Q: What is the target, and where does the minibinder sit?

A: It is a transporter from Alphaproteobacteria. The site spans strands and loops, mixing charged, polar and nonpolar residues. All structures and outcomes here are computed, with no experimental check.

Q: Here is the target sequence: MRHLIAALVTLSAPALAEERDFCPERPGLDTPPCIVDRGHVVLESSAVDWTLDRQPGSRVDTLLVGDTLMRAGMTDRLEAQIGWTAFGRVRTRDESGVMHMAGVGDVTLALKLGLLNPGGGGLAIALKPVATLPTGGQAIGAGTWSTGLLLPVSYSLGKGAQLIATPEIDAAPDQDGSGRHLAWGSAAGVQVALTAAVSMSVEAQLIRDRDPAGHSTRALGEASLAWQPGPNTQFDIGAVAGLNRASPDLELIAGIARRF

And the starting binder: MKKEKEIEELEKQIKEIEEKLKKRGAKYKYVLKFYSPRHGHSHFYLTPTDDSDDDDDDPSTYSLNLRLFILRKQKFFAKRR

Backbone model:
Amino acid sequence: MRHLIAALVTLSAPALAEERDFCPERPGLDTPPCIVDRGHVVLESSAVDWTLDRQPGSRVDTLLVGDTLMRAGMTDRLEAQIGWTAFGRVRTRDESGVMHMAGVGDVTLALKLGLLNPGGGGLAIALKPVATLPTGGQAIGAGTWSTGLLLPVSYSLGKGAQLIATPEIDAAPDQDGSGRHLAWGSAAGVQVALTAAVSMSVEAQLIRDRDPAGHSTRALGEASLAWQPGPNTQFDIGAVAGLNRASPDLELIAGIARRF
Amino acid sequence: MKKEKEIEELEKQIKEIEEKLKKRGAKYKYVLKFYSPRHGHSHFYLTPTDDSDDDDDDPSTYSLNLRLFILRKQKFFAKRR
């Protein structure tokens, strides 16, 4: 009796609140509904993010360095985010030559509220309002503000696989700077554990944009690999391809995430 | 003075390009970064709109739209200085 009681007490003592699974938002198109542990911070950054858009007679490529997101767990269900790109270079090529522009990005602020299973597993749902502030430079700053609302959803299939979807609605800036317009759509995909430390994602995204200057639909496909050598660190690579004329041709990314 | 004259010159160049594009019937749209969970929002694309057609594939039309984008950003940041 005393040995059984001592063993139960010993097992209970180490069973303090279990850490949540490490759940970076990078590198994919979807937003996972997981919430950062209360009192912890996650820092995520692209070391390199390169995007290519080719059109007849013109080419634009954009290099981002230090595209960074800081996520802070405020409560068991609430996370605050701030995002910023430390350096961006846009190179344009057309009939008249090559031009370069460089600078810093816009600041992004967000909250992520866990509505169901904020630690992950099973069916998980979050709500993520976002705002982007016109703090950035000429090259990669939008010049005005925008807002959005995301509904991150995931569903565990078991055996290290899950379905992910991220419907969104946005107030996107008008091309002429006069106001905002409606944009909406979703990303969706699947994530699969290849090993205990390596996972793969395959995703697609469709976004409808109703700019008064002209409507368009962006369609993207994404594939990525993530390596978590420990419970608090991730390295990742990914590629995104445009699936229609209204989308950029290619994006290549590599980066890191860390929980403190 | 100098700032105001710079902005007037940029506005003149913008209107010239807008008129050239209007005469061609060509339409291009910036896809201003929308909120992507992957990268936040720093990506700009020059994307054809639903109203685009095969005639919009003309290289000089894409070049005019790209120059228009650059001039509009120069004007915006000139106003902020």

What happens with binder mutations tyrosine 45 to valine, lysine 73 to glutamine and phenylalanine 77 to leucine?

A: Predicted affinity falls, so the parent sequence stays. On the binder's second helix, position 73 loses hydrogen bonds to the backbone of target Gln138 and Gly141, and position 77 leaves target Gly136 and Gly137. The pose also shifts.

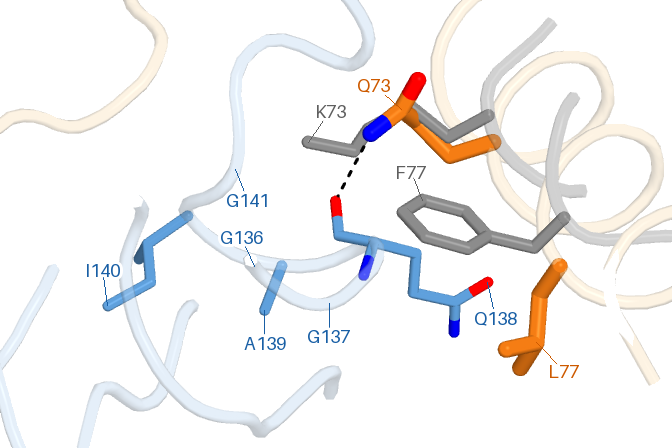
Lysine 73 to glutamine and phenylalanine 77 to leucine (old gray, new orange), with target Gln138 and Gly141 (blue). In every panel, a dashed line is a polar contact in that particular model; some don't hold up in repeat predictions, and the text doesn't count them.

Q: And serine 36 to asparagine with lysine 73 to arginine?

A: The modelled interface improves, and this variant becomes the parent sequence. Arginine keeps lysine's backbone bonds to target Gln138 and Gly141, perhaps with better geometry. Loop position 36 has no stable contact either way, so the cause is uncertain.

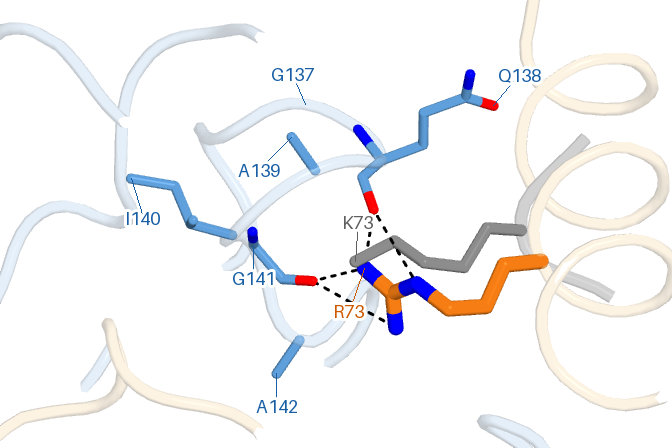
Lysine 73 to arginine, with target Gln138 and Gly141.

Q: Tyrosine 35 to glutamate, tyrosine 45 to aspartate and phenylalanine 77 to threonine?

A: The calculation disfavors them. Loop position 35 loses its packing against target Leu220 and Pro248 and its hydrogen bond to Glu251. On the second strand, binder Asp45 pairs with target Arg218 but approaches like-charged Asp53. Threonine only grazes target Gln138.

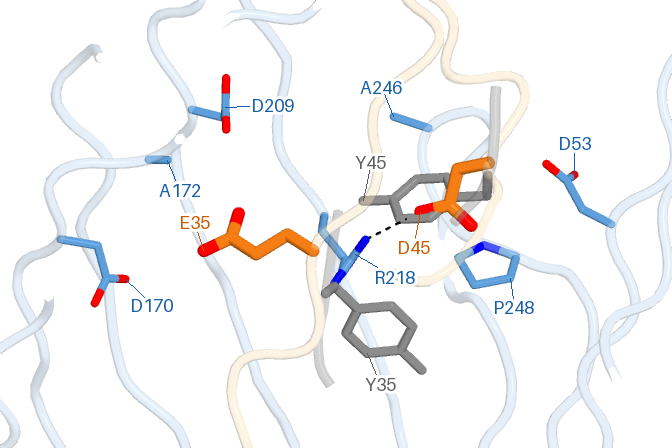
Tyrosine 35 to glutamate and tyrosine 45 to aspartate, with target Asp53 and Arg218.

Q: What about tyrosine 35 to glutamine, histidine 41 to tyrosine and serine 60 to asparagine?

A: The predicted effect is negative. Glutamine still bonds to target Glu251 but lacks the ring's packing against Arg218, Leu220 and Pro248, suggesting that the hydrogen bond alone is insufficient.

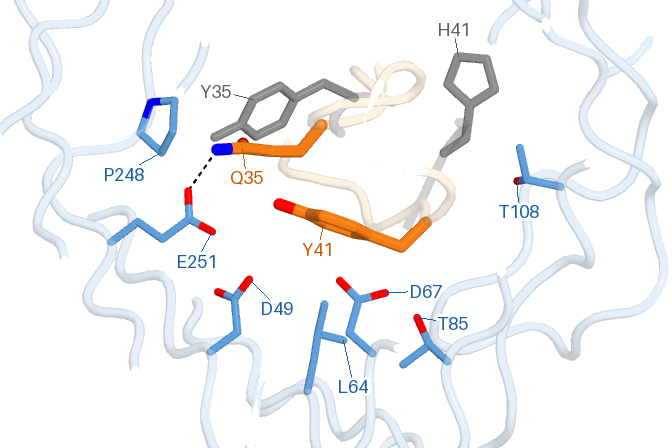
Histidine 41 to tyrosine and tyrosine 35 to glutamine, old binder overlaid on the new pose, with target Asp67 and Glu251.

Q: Asparagine 36 to histidine, proline 37 to asparagine and aspartate 50 to glutamine?

A: These loop mutations are expected to reduce affinity. Neutral glutamine keeps the backbone bond to target His215 but loses the salt bridge to Arg208. Binder Tyr35 also loses its bond to target Glu251.

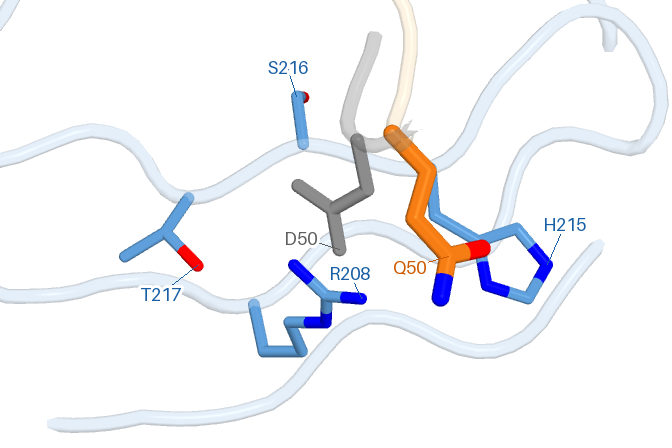
Aspartate 50 to glutamine, with target Arg208 and His215.

Q: How do lysine 33 to glutamine, serine 42 to glutamine and threonine 47 to alanine fare?

A: Predicted affinity hardly moves, and the parent sequence stays. First-strand position 33 trades salt bridges with target Asp209 and Asp211 for a hydrogen bond to Asp209. Alanine loses threonine's bond to target Ala246, while binder Gln42 gains one to target Asp106, possibly compensating.

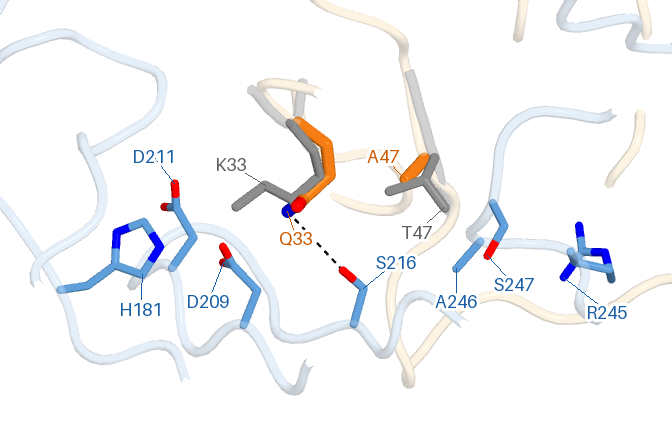
Lysine 33 to glutamine and threonine 47 to alanine, with target Asp209, Asp211 and Ala246.

Q: Lysine 29 to asparagine, histidine 43 to glycine and phenylalanine 69 to glutamine?

A: Predicted affinity rises, and all three carry forward. The contacts do not readily explain it: position 43 loses hydrogen bonds to target Asp49 and Thr51, and position 69 loosens from target Gln175. Glycine may free room in the loop, since binder Tyr35 now reaches target Thr51.

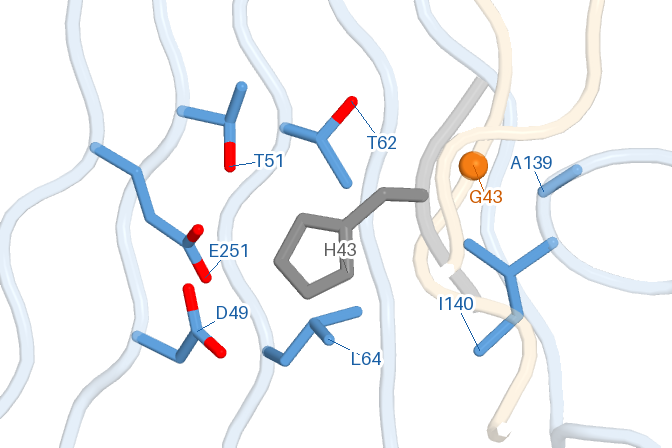
Histidine 43 to glycine, with target Asp49 and Thr51.

Q: What of leucine 32 to tyrosine, tyrosine 45 to methionine and phenylalanine 77 to glutamate?

A: The predicted effect is strongly negative, and the binder cannot be placed reliably. The original residues lie against target Gln175, Pro248 and Gln138, respectively, so several separate patches may be disturbed together.

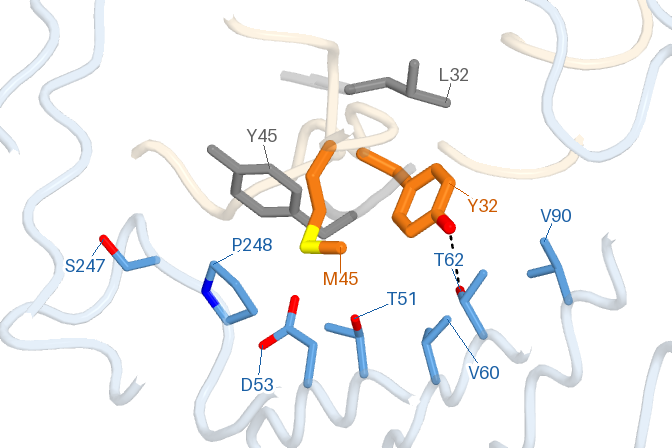
Tyrosine 45 to methionine and leucine 32 to tyrosine, with target Asp53 and Pro248.

Q: Tyrosine 35 to isoleucine, threonine 49 to valine and arginine 80 to alanine?

A: The modelled interface deteriorates. Isoleucine, shorter and without a hydroxyl, keeps only target Thr51 among tyrosine's partners. Alanine gives up bonds to the backbone of target Pro134 and Gly143, and binder Arg38 loses its salt bridges.

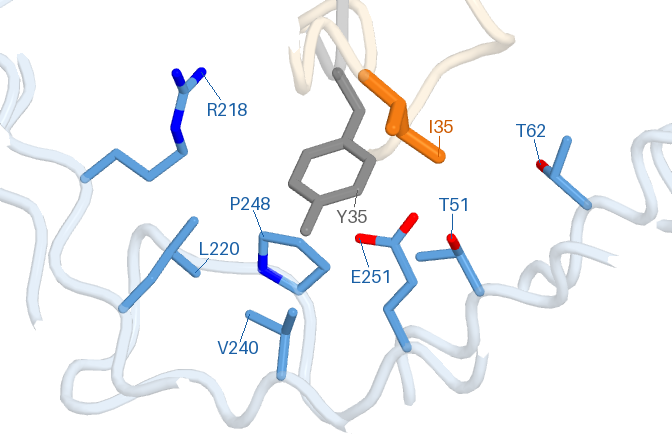
Tyrosine 35 to isoleucine, with target Thr51 and Glu251.

Q: And phenylalanine 34 to tryptophan, proline 48 to glutamate and arginine 67 to phenylalanine?

A: Predicted affinity falls sharply. In the parent sequence, strand residues Phe34 and Pro48 meet target Pro173 and Arg245, respectively. The variant has no dependable pose, so crowding by tryptophan is only a guess.

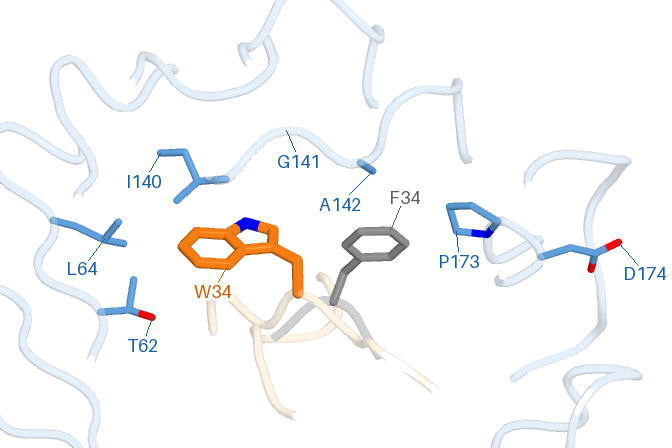
Phenylalanine 34 to tryptophan, with target Ala142 and Pro173.

Q: Valine 31 to tyrosine, arginine 38 to histidine and histidine 39 to lysine?

A: This variant is disfavored by the calculation. Loop position 38 loses salt bridges to target Asp49 and Glu251, as expected for mostly neutral histidine, and position 39 loses its bond to target Glu168. Both find new partners in a shifted pose, apparently without compensating.

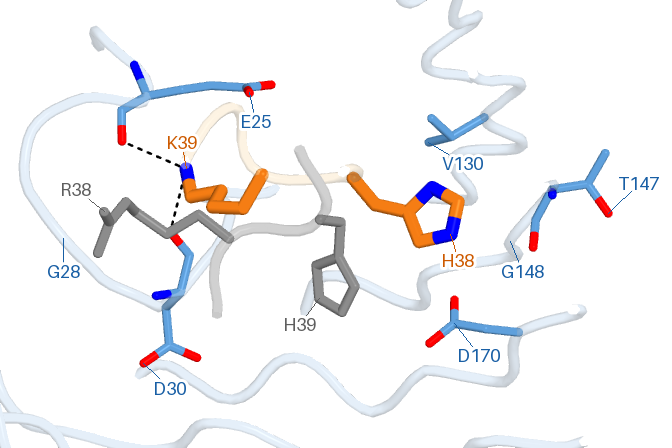
Arginine 38 to histidine and histidine 39 to lysine, old binder overlaid on the new pose, with target Glu25 and Thr147.

Q: What about leucine 66 to alanine, arginine 67 to methionine and phenylalanine 76 to arginine?

A: The modelled interface deteriorates greatly. Along the second helix, alanine loses leucine's contact with target Val60 and Thr92. Position 76 swaps packing against target Gly143 and Gly177 for backbone bonds to Gln175 and Asp176. Lost nonpolar coverage is a plausible cause.

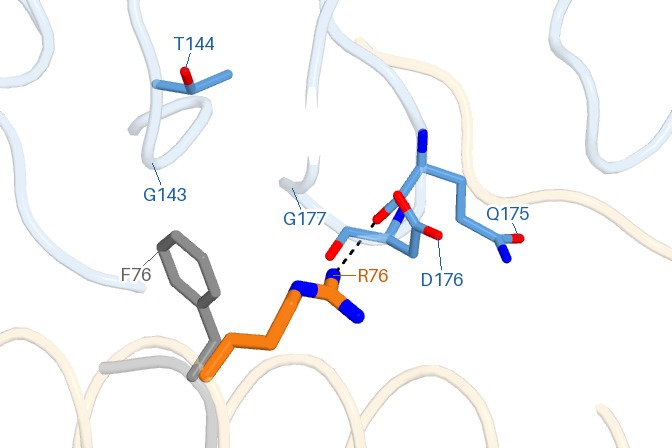
Phenylalanine 76 to arginine, with target Gly143, Asp176 and Gly177.

Q: Phenylalanine 34 to proline, histidine 41 to proline and arginine 80 to lysine?

A: The predicted effect is neutral, and nothing carries forward. Position 34 leaves target Ala142 and Pro173, but position 41 still meets target Asp106, and lysine keeps a backbone bond to target Gly143.

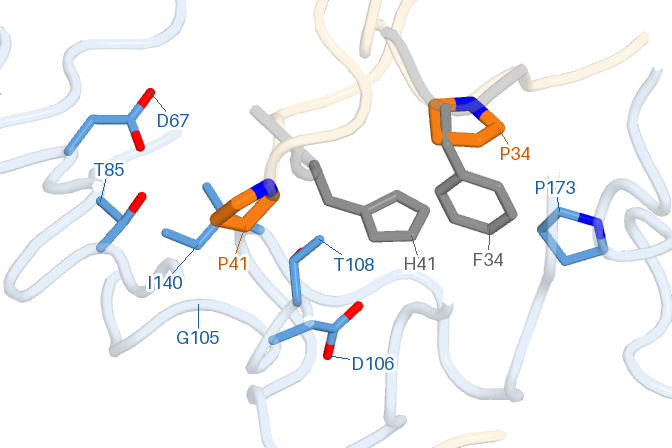
Histidine 41 to proline and phenylalanine 34 to proline, with target Asp106 and Pro173.

Q: And tyrosine 35 to methionine, proline 37 to asparagine and glycine 43 to serine?

A: They are expected to reduce affinity. Methionine retains only target Pro248, position 37 loses target Leu29 and Gln205, and binder Arg38's salt bridges disappear. Replacing both proline and glycine may reshape the loop.

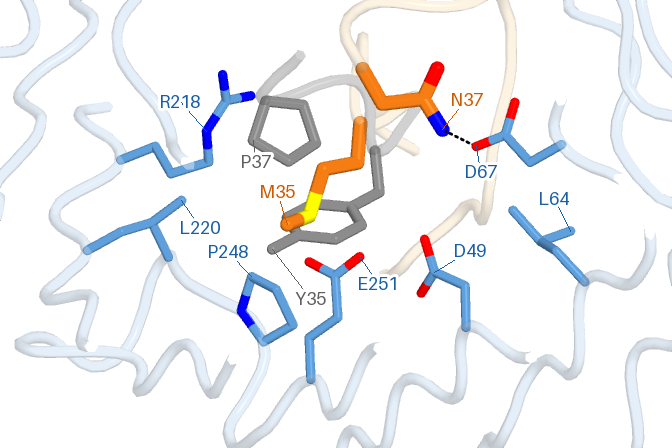
Tyrosine 35 to methionine and proline 37 to asparagine, with target Pro248 and Glu251.

Q: Lysine 33 to glutamine with glycine 40 to isoleucine?

A: Predicted affinity is essentially unchanged, so the parent sequence remains. Isoleucine adds contact with target Asp67. The salt bridges to target Asp209 and Asp211 again vanish without net cost, suggesting they are dispensable.

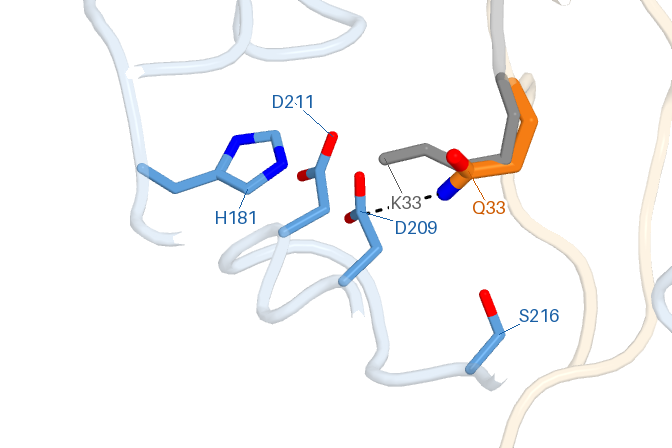
Lysine 33 to glutamine, with target Asp209 and Asp211.

Q: How about lysine 27 to methionine, phenylalanine 34 to proline and serine 52 to leucine?

A: The calculation favors this variant, making it the parent sequence. Proline only brushes target Pro173, where phenylalanine rests, and loop positions 27 and 52 make no lasting contact before or after. Binder Pro37 gains target Leu220, but the contacts leave the result largely unexplained.

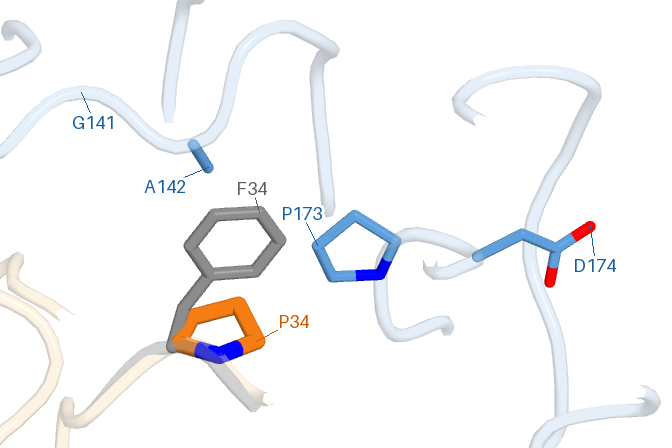
Phenylalanine 34 to proline, with target Ala142 and Pro173.

Q: Tyrosine 45 to phenylalanine and arginine 67 to lysine?

A: Predicted affinity falls. Without its hydroxyl, the ring keeps target Pro248 but leaves Arg218 for Thr51, Asp53 and Val60, while binder Phe44 leaves target Val90 and Met101. The hydroxyl may help position this strand, though position 67 also loses faint contacts.

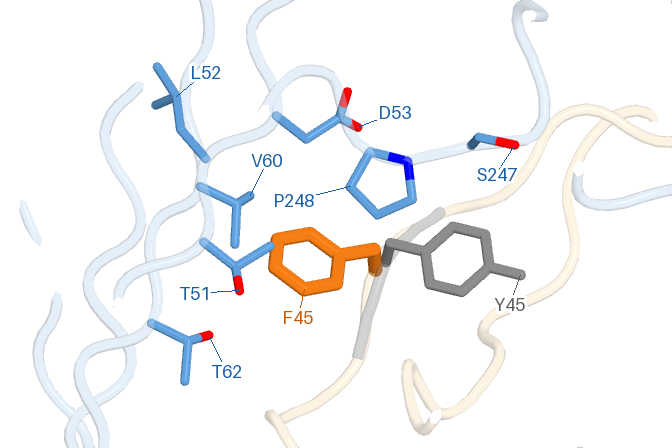
Tyrosine 45 to phenylalanine, with target Asp53, Val60 and Pro248.

Q: Which design is best overall?

A: The variant carrying Met27, Asn29, Pro34, Asn36, Gly43, Leu52, Gln69 and Arg73. Its interface is confidently modelled and predicted to be far better than the starting one.

Its sequence is: MKKEKEIEELEKQIKEIEEKLKKRGAMYNYVLKPYNPRHGHSGFYLTPTDDLDDDDDDPSTYSLNLRLQILRRQKFFAKRR

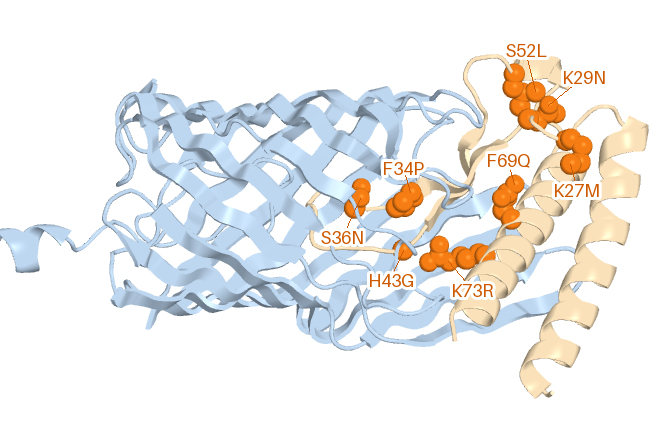
The final complex, target pale blue and binder pale orange, with mutated side chains as orange spheres.

Q: What does this target want from a binder?

A: The predictions favor a binder loop with Tyr35, whose ring and hydroxyl suit target Leu220, Pro248 and Glu251, and positive Arg38 beside target Asp49 and Glu251. They also favor binder Tyr45 against target Arg218 and Pro248, and acidic Asp50 facing target Arg208.

On the helix, they favor nonpolar Leu66 against target Val60, aromatic Phe76 and Phe77 over the target's loop glycines, and a donor such as Arg73 for the nearby backbone. Binder position 33 tolerates glutamine, 34 accepts proline, and 43 needs no side chain.

They disfavor variants that replace either of those tyrosines, strip the helix of nonpolar bulk or put an acid near target Asp53. Because the mutations come in groups, each individual preference is an inference.